# Reshaping a minibinder for a putative nucleotidyltransferase from Halanaerobium

Target sequence: MQSGGKMLNREEIEKKVVEYFSKYTEVSAVYIFGSFNMDRFNDNSDLDLALIYFEAADKFEKFNLKLEFMAGLEKLLGRNIDIVDFVSADLKLKHKILDGKLIYCTDQSRRVKLEKKAILNYIDMKRFYDIYEKKLGKGF

Starting binder sequence: EDEDEDEEEDDEELEELIKEAEEIVKEIIELSPFLGVSINAAELLEDADILIDPYEKGEPDPSFRKKLRRFLRQLRRLYDKLMEKLKQ

The two are predicted to dock like this:
Amino acid sequence: MQSGGKMLNREEIEKKVVEYFSKYTEVSAVYIFGSFNMDRFNDNSDLDLALIYFEAADKFEKFNLKLEFMAGLEKLLGRNIDIVDFVSADLKLKHKILDGKLIYCTDQSRRVKLEKKAILNYIDMKRFYDIYEKKLGKGF
Amino acid sequence: EDEDEDEEEDDEELEELIKEAEEIVKEIIELSPFLGVSINAAELLEDADILIDPYEKGEPDPSFRKKLRRFLRQLRRLYDKLMEKLKQ
Repeated sequence: MQSGGKMLNREEIEKKVVEYFSKYTEVSAVYIFGSFNMDRFNDNSDLDLALIYFEAADKFEKFNLKLEFMAGLEKLLGRNIDIVDFVSADLKLKHKILDGKLIYCTDQSRRVKLEKKAILNYIDMKRFYDIYEKKLGKGF
Repeated sequence: EDEDEDEEEDDEELEELIKEAEEIVKEIIELSPFLGVSINAAELLEDADILIDPYEKGEPDPSFRKKLRRFLRQLRRLYDKLMEKLKQ
């Protein structure tokens, strides 16, 4: 009997995640993406989070924080947590993150700038992928 | 012969965990772009370098074993996702 504890609904999950990250000045924004926003989300689903870190955070700090956050949130929520850094994500992953839900933000100007850049770059990259696929003879 | 077994077992265990982590990162880099999974392979490669390069140079992070186990837990879960996607 694996799931004998309380089941959290989406709103409760969001609240707990926001409260958790509100204790960390190193995090400027949090998105929930992936299956959380789909009808198939259930007690066994991983929780996919994307973070925008404070601008001054270096790669060593980001790595250490990610490990701490995954361990802390897994304990708090009783499920596997996957965390990705928005800034270092490739354009396809950034697009998937932006299809998700922004649940926490302390620096709206930085977030909006990063989102706009990602959207514009994705549009340009989509045109490149379309051209590449035509060259492979698989036109649509 | 057996007097240092605990120390030698710890070292062998660490080297096996490091090898596993490096192999998983390599597989994720090679396969994830083709499978449409939500994995940030570039971040994982950077994380592996941050953690493992100092160890190989004899200057490991003070919490190396703890961080390696946590990192490997993440990698194993991502690997399972990757393998499940391959079955689809």

The site on this putative nucleotidyltransferase combines a hydrophobic helix face (F60, F63, L67, M70), the neighbouring lysines K59 and K66, an acidic cluster (D46, D48, D82) and a nonpolar patch at V84 and L93. The 88-residue binder meets it with its second and third helices and the loop before the second.

All structures and outcomes here come from computer prediction, with nothing measured at the bench. Each trial makes replacements in the parent, the best design so far, and is compared with it.

## Trial 1

Problem: How do S to P at position 38 and Q to Y at position 74 affect the bound state?

Solution: It is predicted to be stabilised, and this variant becomes the parent. In the loop, S38 only grazes target F33, L93 and K96, whereas P38 rests against F33. On the third helix, Y74 keeps the glutamine's contact with target M70 and also reaches D82. A stiffer loop or a broader aromatic surface could help, but the trial cannot separate them.

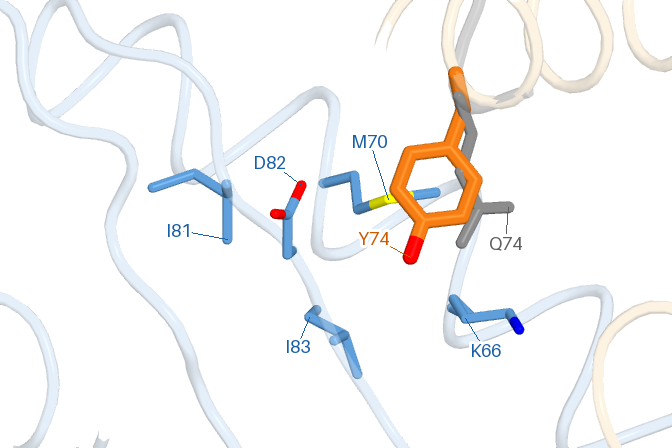
Q to Y at position 74 near target K66, M70 and D82, with the old side chain gray, the new one orange and target residues blue. In every panel, a dashed line is a polar contact in that particular model; the text goes by what most predictions agree on, which may be fewer bonds.

## Trial 2

Problem: Can N to P at position 40 be regarded as beneficial for engaging the target?

Solution: Yes, it is predicted to be beneficial and is carried forward. Loop residue N40 touches target V84, A89 and L93 and hydrogen-bonds to S88 and the D85 backbone. P40 keeps only V84, and binder P38 leaves target F33. Lost contacts do not explain a gain; perhaps proline holds the loop in a shape suited to binding.

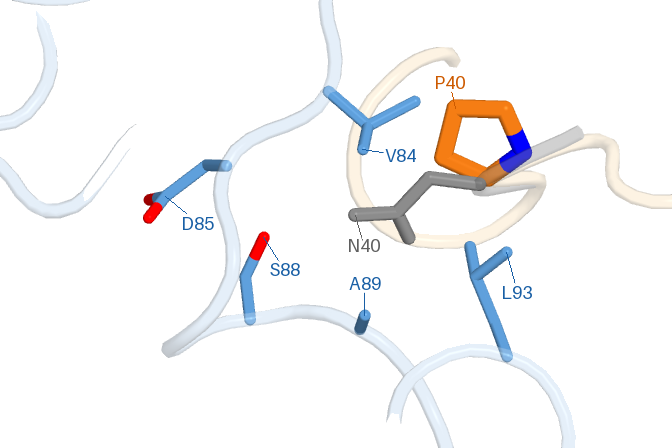
N to P at position 40 beside target V84, D85, S88, A89 and L93.

## Trial 3

Problem: What do E to M at position 9, E to D at position 46, A to L at position 48 and L to K at position 86 do to binding?

Solution: They enhance predicted binding, and all four pass into the parent. On the second helix, the shorter D46 preserves the glutamate's packing and salt bridge with target K59. Positions 9, 48 and 86 make no lasting target contact before or after, so the source of the gain is unclear.

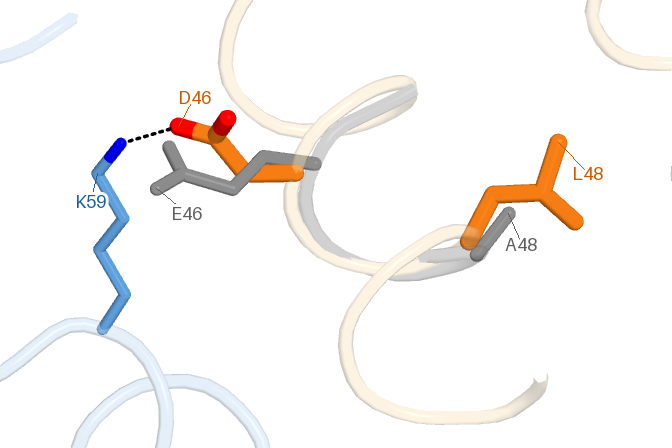
E to D at position 46 and A to L at position 48, with target K59.

## Trial 4

Problem: How would you characterise the impact of L to R at position 17 on the bound state?

Solution: Its computed stability is essentially unaltered, so the parent stays. Neither leucine nor arginine engages the target from this first-helix position, which may be why a new charge is tolerated.

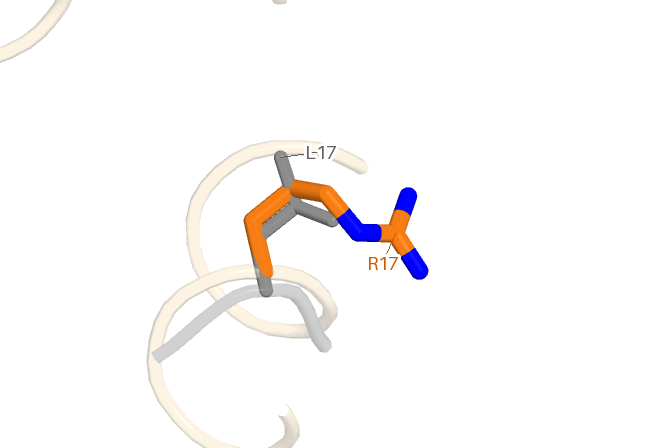
L to R at position 17, with no target residue nearby.

## Trial 5

Problem: Does engagement benefit from P to A at position 40, D to K at position 47, L to Q at position 51 and D to W at position 61?

Solution: No, the set is predicted to be highly detrimental and is dropped. In the parent, P40 lies on target V84 and L93, D47 and L51 meet target F63, and D61 skims target F60. D47 also pairs with target K66, which a lysine would plausibly repel. The variant cannot be placed reliably, leaving its contacts and each replacement's share unknown.

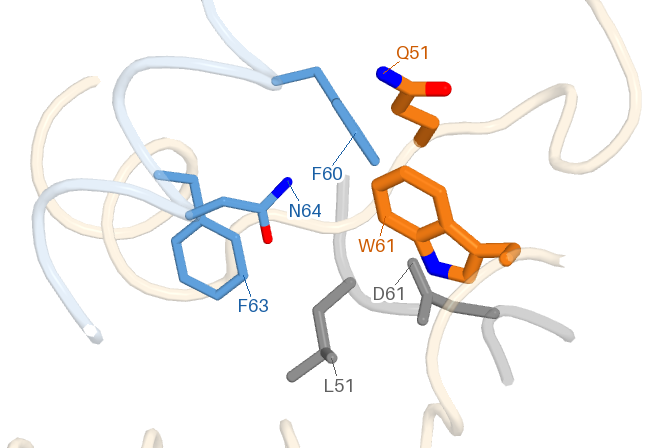
D to W at position 61 and L to Q at position 51, overlaid on the parent's pose near target F60, F63 and N64.

## Trial 6

Problem: What happens to binding with I to A at position 39, E to R at position 43, I to Q at position 50 and R to M at position 77?

Solution: Predicted binding is severely impaired, and the parent is kept. Binder I39 is marginal, but E43 forms a salt bridge with target K66, I50 covers target K59, F60 and F63, and R77 pairs with target D46 and D82. Reversing one charge, removing another and making a hydrophobic contact polar could each hurt. No dependable bound arrangement emerges to inspect.

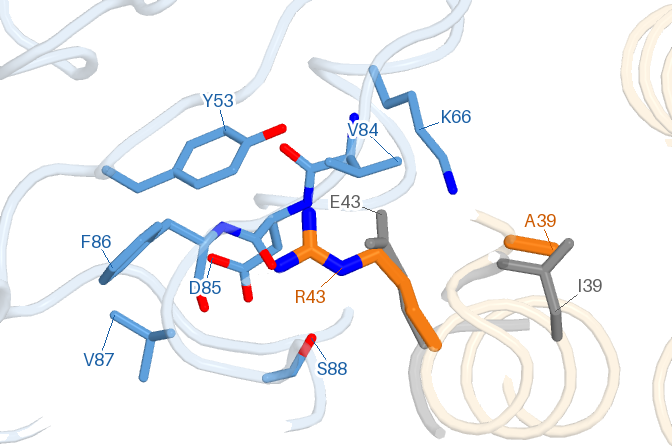
E to R at position 43 and I to A at position 39, overlaid on the parent's pose near target K66, V84, D85 and S88.

## Trial 7

Problem: How does the bound state respond to E to Q at position 43 and I to K at position 50?

Solution: It is predicted to be strongly destabilised, so neither is kept. Glutamine lacks the charge that pairs E43 with target K66, while lysine puts a positive charge where I50 nestles against target K59, F60 and F63. Either could be responsible, though the variant's placement is too uncertain to show new contacts.

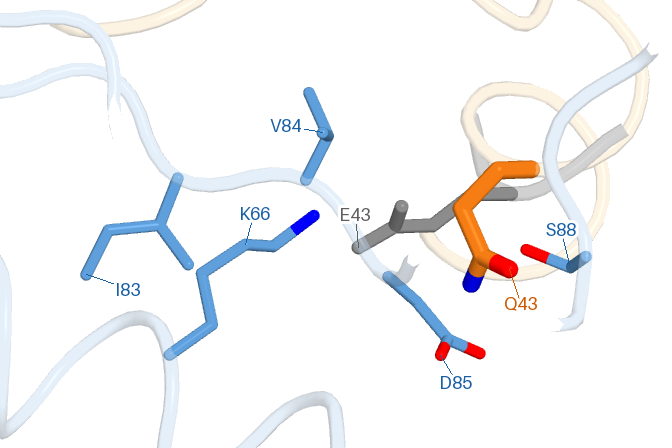
E to Q at position 43, overlaid on the parent's pose near target K66, V84 and D85.

## Trial 8

Problem: Are I to N at position 39, I to M at position 50, R to L at position 70 and R to M at position 77 beneficial for engagement?

Solution: No, they are computed to be very detrimental, and the parent stands. Binder I39 and R70 only brush the target, whereas I50 sits on its aromatic patch. Methionine cannot reproduce R77's salt bridges or its hydrogen bond to the target I81 backbone. That is a plausible cost, but there is no trustworthy model of the complex to check.

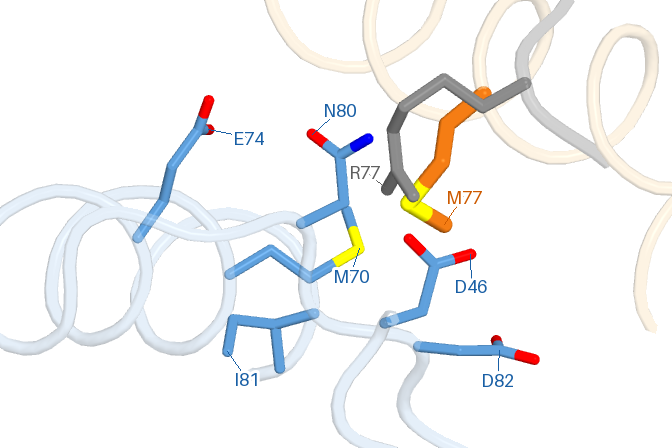
R to M at position 77 near target D46, N80, I81 and D82.

## Trial 9

Problem: Can you explain what E to K at position 22 does to binding?

Solution: It leaves predicted binding about the same and is not adopted. This first-helix position has no persistent target partner with either charge, so the reversal probably goes unfelt at the interface.

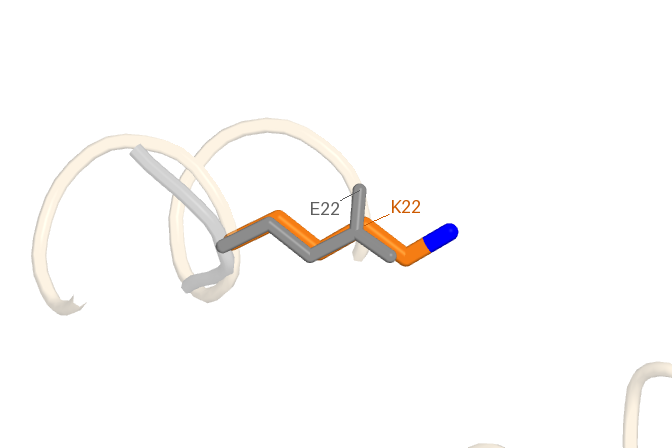
E to K at position 22, with no target residue in range.

## Trial 10

Problem: What is the impact on the bound state of I to M at position 50, K to L at position 67, Y to R at position 74 and R to K at position 77?

Solution: The modelled complex is greatly destabilised, and the set is discarded. M50 keeps the isoleucine's partners, and binder L67 still touches target L67 but loses the hydrogen bond to N64. R74 bonds to target D82 and the I83 backbone, yet leaves M70 and crowds the like-charged K66.

K77 holds target N80 but gives up D46, D82 and I81, and binder K81 also loses target D82. The new bonds apparently fail to offset these disruptions.

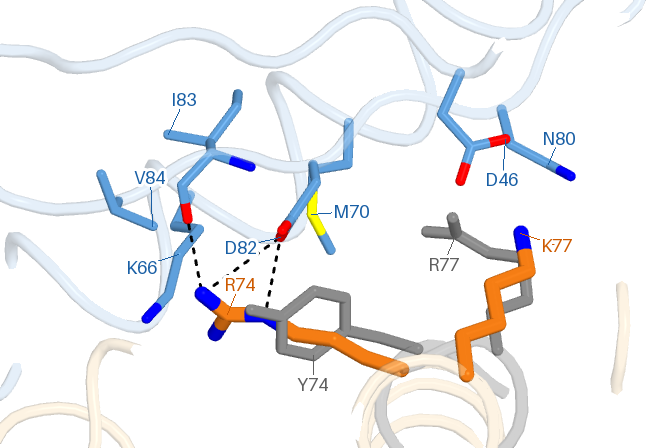
Y to R at position 74 and R to K at position 77, among target D46, K66, M70, N80 and D82.

## Trial 11

Problem: Do I to V at position 24 and F to E at position 34 help engagement?

Solution: No, they are predicted to be inconsequential, and the parent remains. Both reduce hydrophobic bulk on the first helix, where neither the old nor the new side chains hold on to the target.

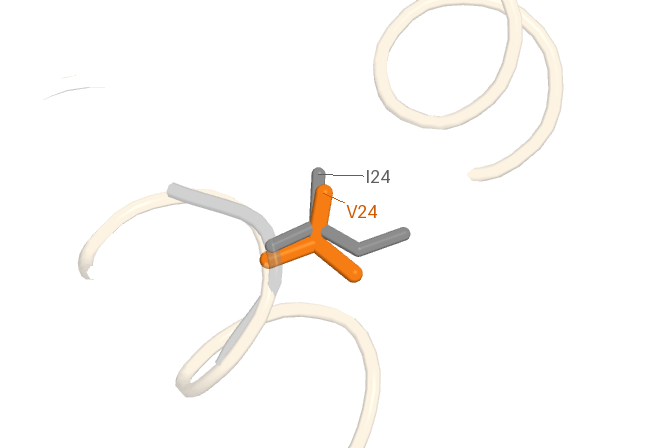
I to V at position 24, with no target residue close by.

## Trial 12

Problem: What do K to D at position 26 and F to E at position 34 do to binding?

Solution: Expected binding is little changed, and neither is retained. The first helix becomes more negative, but these positions stay out of steady contact with the target.

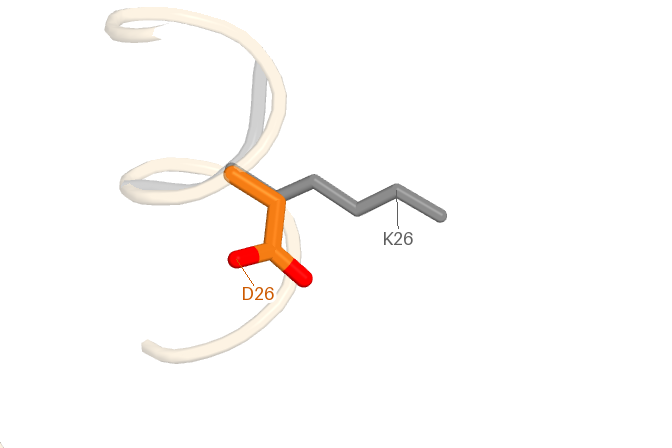
K to D at position 26, with no target residue near enough to draw.

## Trial 13

Problem: How does the bound state fare with D to E at position 46, D to P at position 47, R to H at position 70 and R to E at position 77?

Solution: It is predicted to be heavily destabilised, so the parent continues. Binder E46 is compatible with target K59 in earlier designs, and R70 is peripheral. The likelier culprits are P47, which removes a charge facing target K66 and may distort the second helix, and E77, which could repel target D46 and D82. The variant has no reliable pose to confirm this.

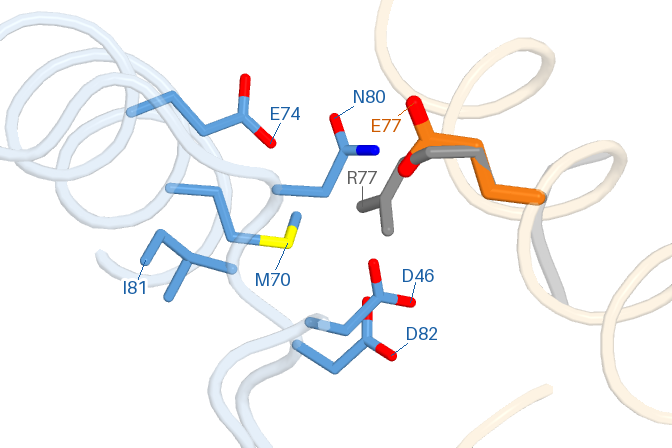
R to E at position 77, overlaid on the parent's pose near target D46, E74 and D82.

## Trial 14

Problem: Can L to Q at position 51 and K to E at position 67 be considered beneficial?

Solution: No, the pair is predicted to be very harmful and is rejected. Q51 still meets target F63, though a polar amide may suit that ring less well than leucine. E67 loses the lysine's hydrogen bond to target N64 and its packing against L67. Farther along the third helix, R77 loses target D46, suggesting that the disturbance spreads.

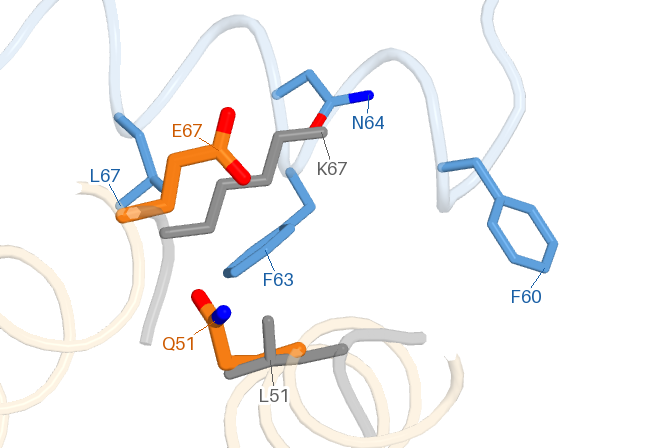
K to E at position 67 and L to Q at position 51, facing target F60, F63, N64 and L67.

## Trial 15

Problem: What becomes of binding after K to D at position 26 and R to K at position 65?

Solution: Computed binding stays roughly level, and the parent is unchanged. Neither position has a regular target partner before or after, and the third-helix replacement at 65 also conserves charge.

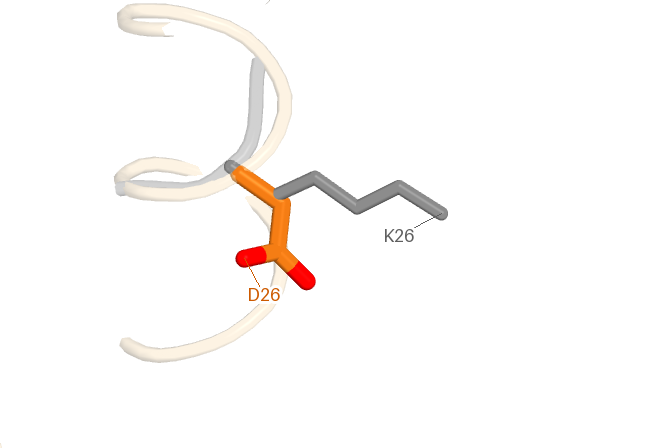
K to D at position 26, with no target residue in view.

## Trial 16

Problem: How would you describe the effect of E to D at position 43 and R to F at position 73 on the bound state?

Solution: It is sharply destabilised in the prediction, and both are set aside. E43 pairs with target K66, lies against V84 and D85 and hydrogen-bonds to the D85 backbone. D43 trades all this for a hydrogen bond to target S88, while binder Y74 slips off target D82. Position 73 only grazes target E74 either way, so aspartate's shorter reach is the likelier cause, though it is not tested alone.

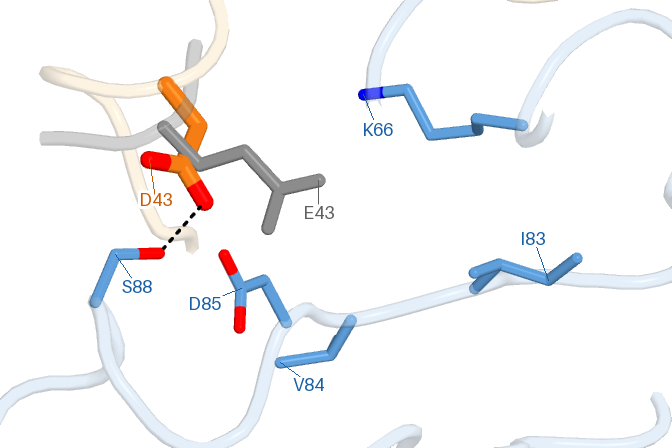
E to D at position 43 beside target K66, V84, D85 and S88.

## Trial 17

Problem: Is engagement helped by P to E at position 38, D to E at position 47, R to N at position 73 and K to R at position 81?

Solution: No, predicted engagement is far poorer, and the parent holds. There, P38 rests on target L93 and K96, D47 pairs with target K66, R73 is marginal, and K81 bridges target D46, D48 and D82. Losing proline may loosen the loop, and larger side chains may fit badly despite keeping their charge. With the variant's placement unresolved, these remain conjectures.

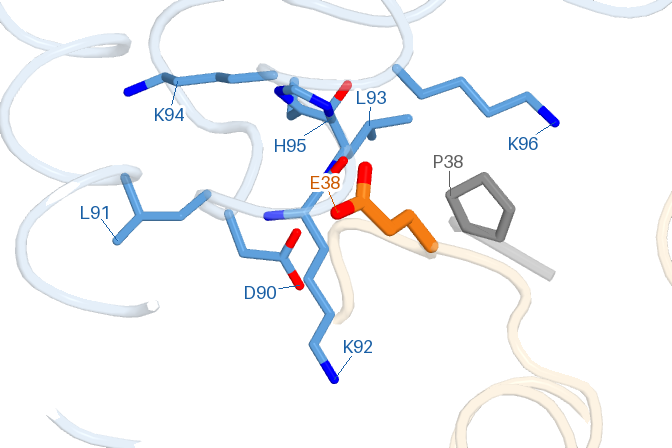
P to E at position 38, overlaid on the parent's pose near target L93 and K96.

## Trial 18

Problem: What does E to K at position 84 do to binding?

Solution: It makes no clear difference to predicted binding and is not taken up. Near the end of the third helix, neither side chain keeps contact with the target.

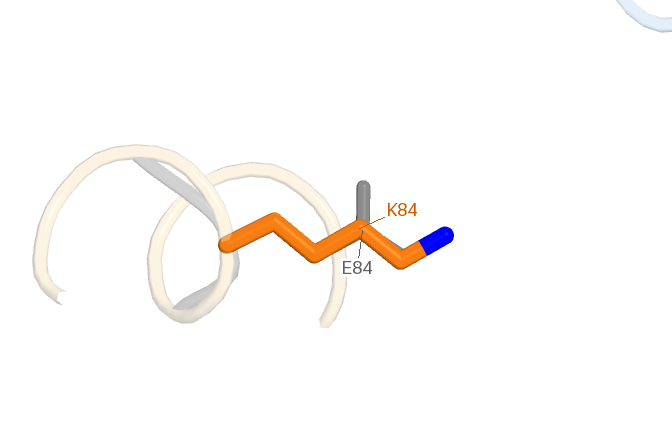
E to K at position 84, with no target residue alongside.

## Trial 19

Problem: How would you characterise the impact of D to G at position 61 on the bound state?

Solution: Its modelled stability is much the same, so the parent is retained. Loop residue D61 skims target F60, and glycine gives up that slight contact at no evident cost.

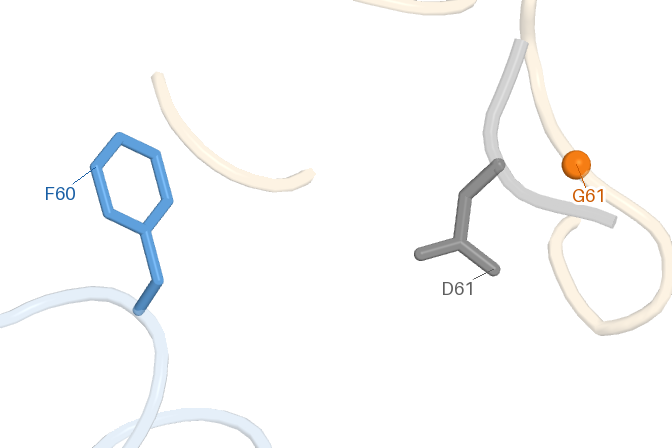
D to G at position 61 near target F60.

## The resulting design

The best design is the parent established in trial 3, with predicted binding far better than the start. It carries M9, P38, P40, D46, L48, Y74 and K86.

Final binder sequence: EDEDEDEEMDDEELEELIKEAEEIVKEIIELSPFLGVPIPAAELLDDLDILIDPYEKGEPDPSFRKKLRRFLRYLRRLYDKLMEKKKQ

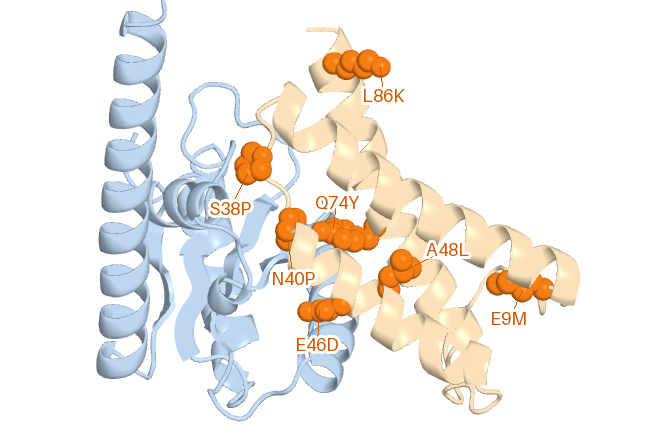
The whole final complex, with the target pale blue, the binder pale orange and side chains that differ from the start as orange spheres.

## What this target wants

The predictions favor a hydrophobic centre flanked by matched charges. Binder I50, L51 and F71 gather around target F63, and Y74 lies across target M70 and D82. In the loop, proline is favored at 40, by target V84 and L93, and possibly at 38, whose contribution is not separated from that of Y74.

The favored designs have acids at binder positions 43 and 47 for target K66, with glutamate's reach apparently useful at 43, and either acid at 46 for target K59. On the third helix, R77 and K81 meet the target's acidic cluster, while K67 hydrogen-bonds to target N64.

The predictions argue against reversing these charges, putting polar residues at 50 or 51, placing proline within the second helix, or assuming that side chains of like charge are interchangeable. These cautions are inferred from combined replacements. The positions tried on the first helix, along with 61, 65 and 84, tolerate change but offer no predicted gain.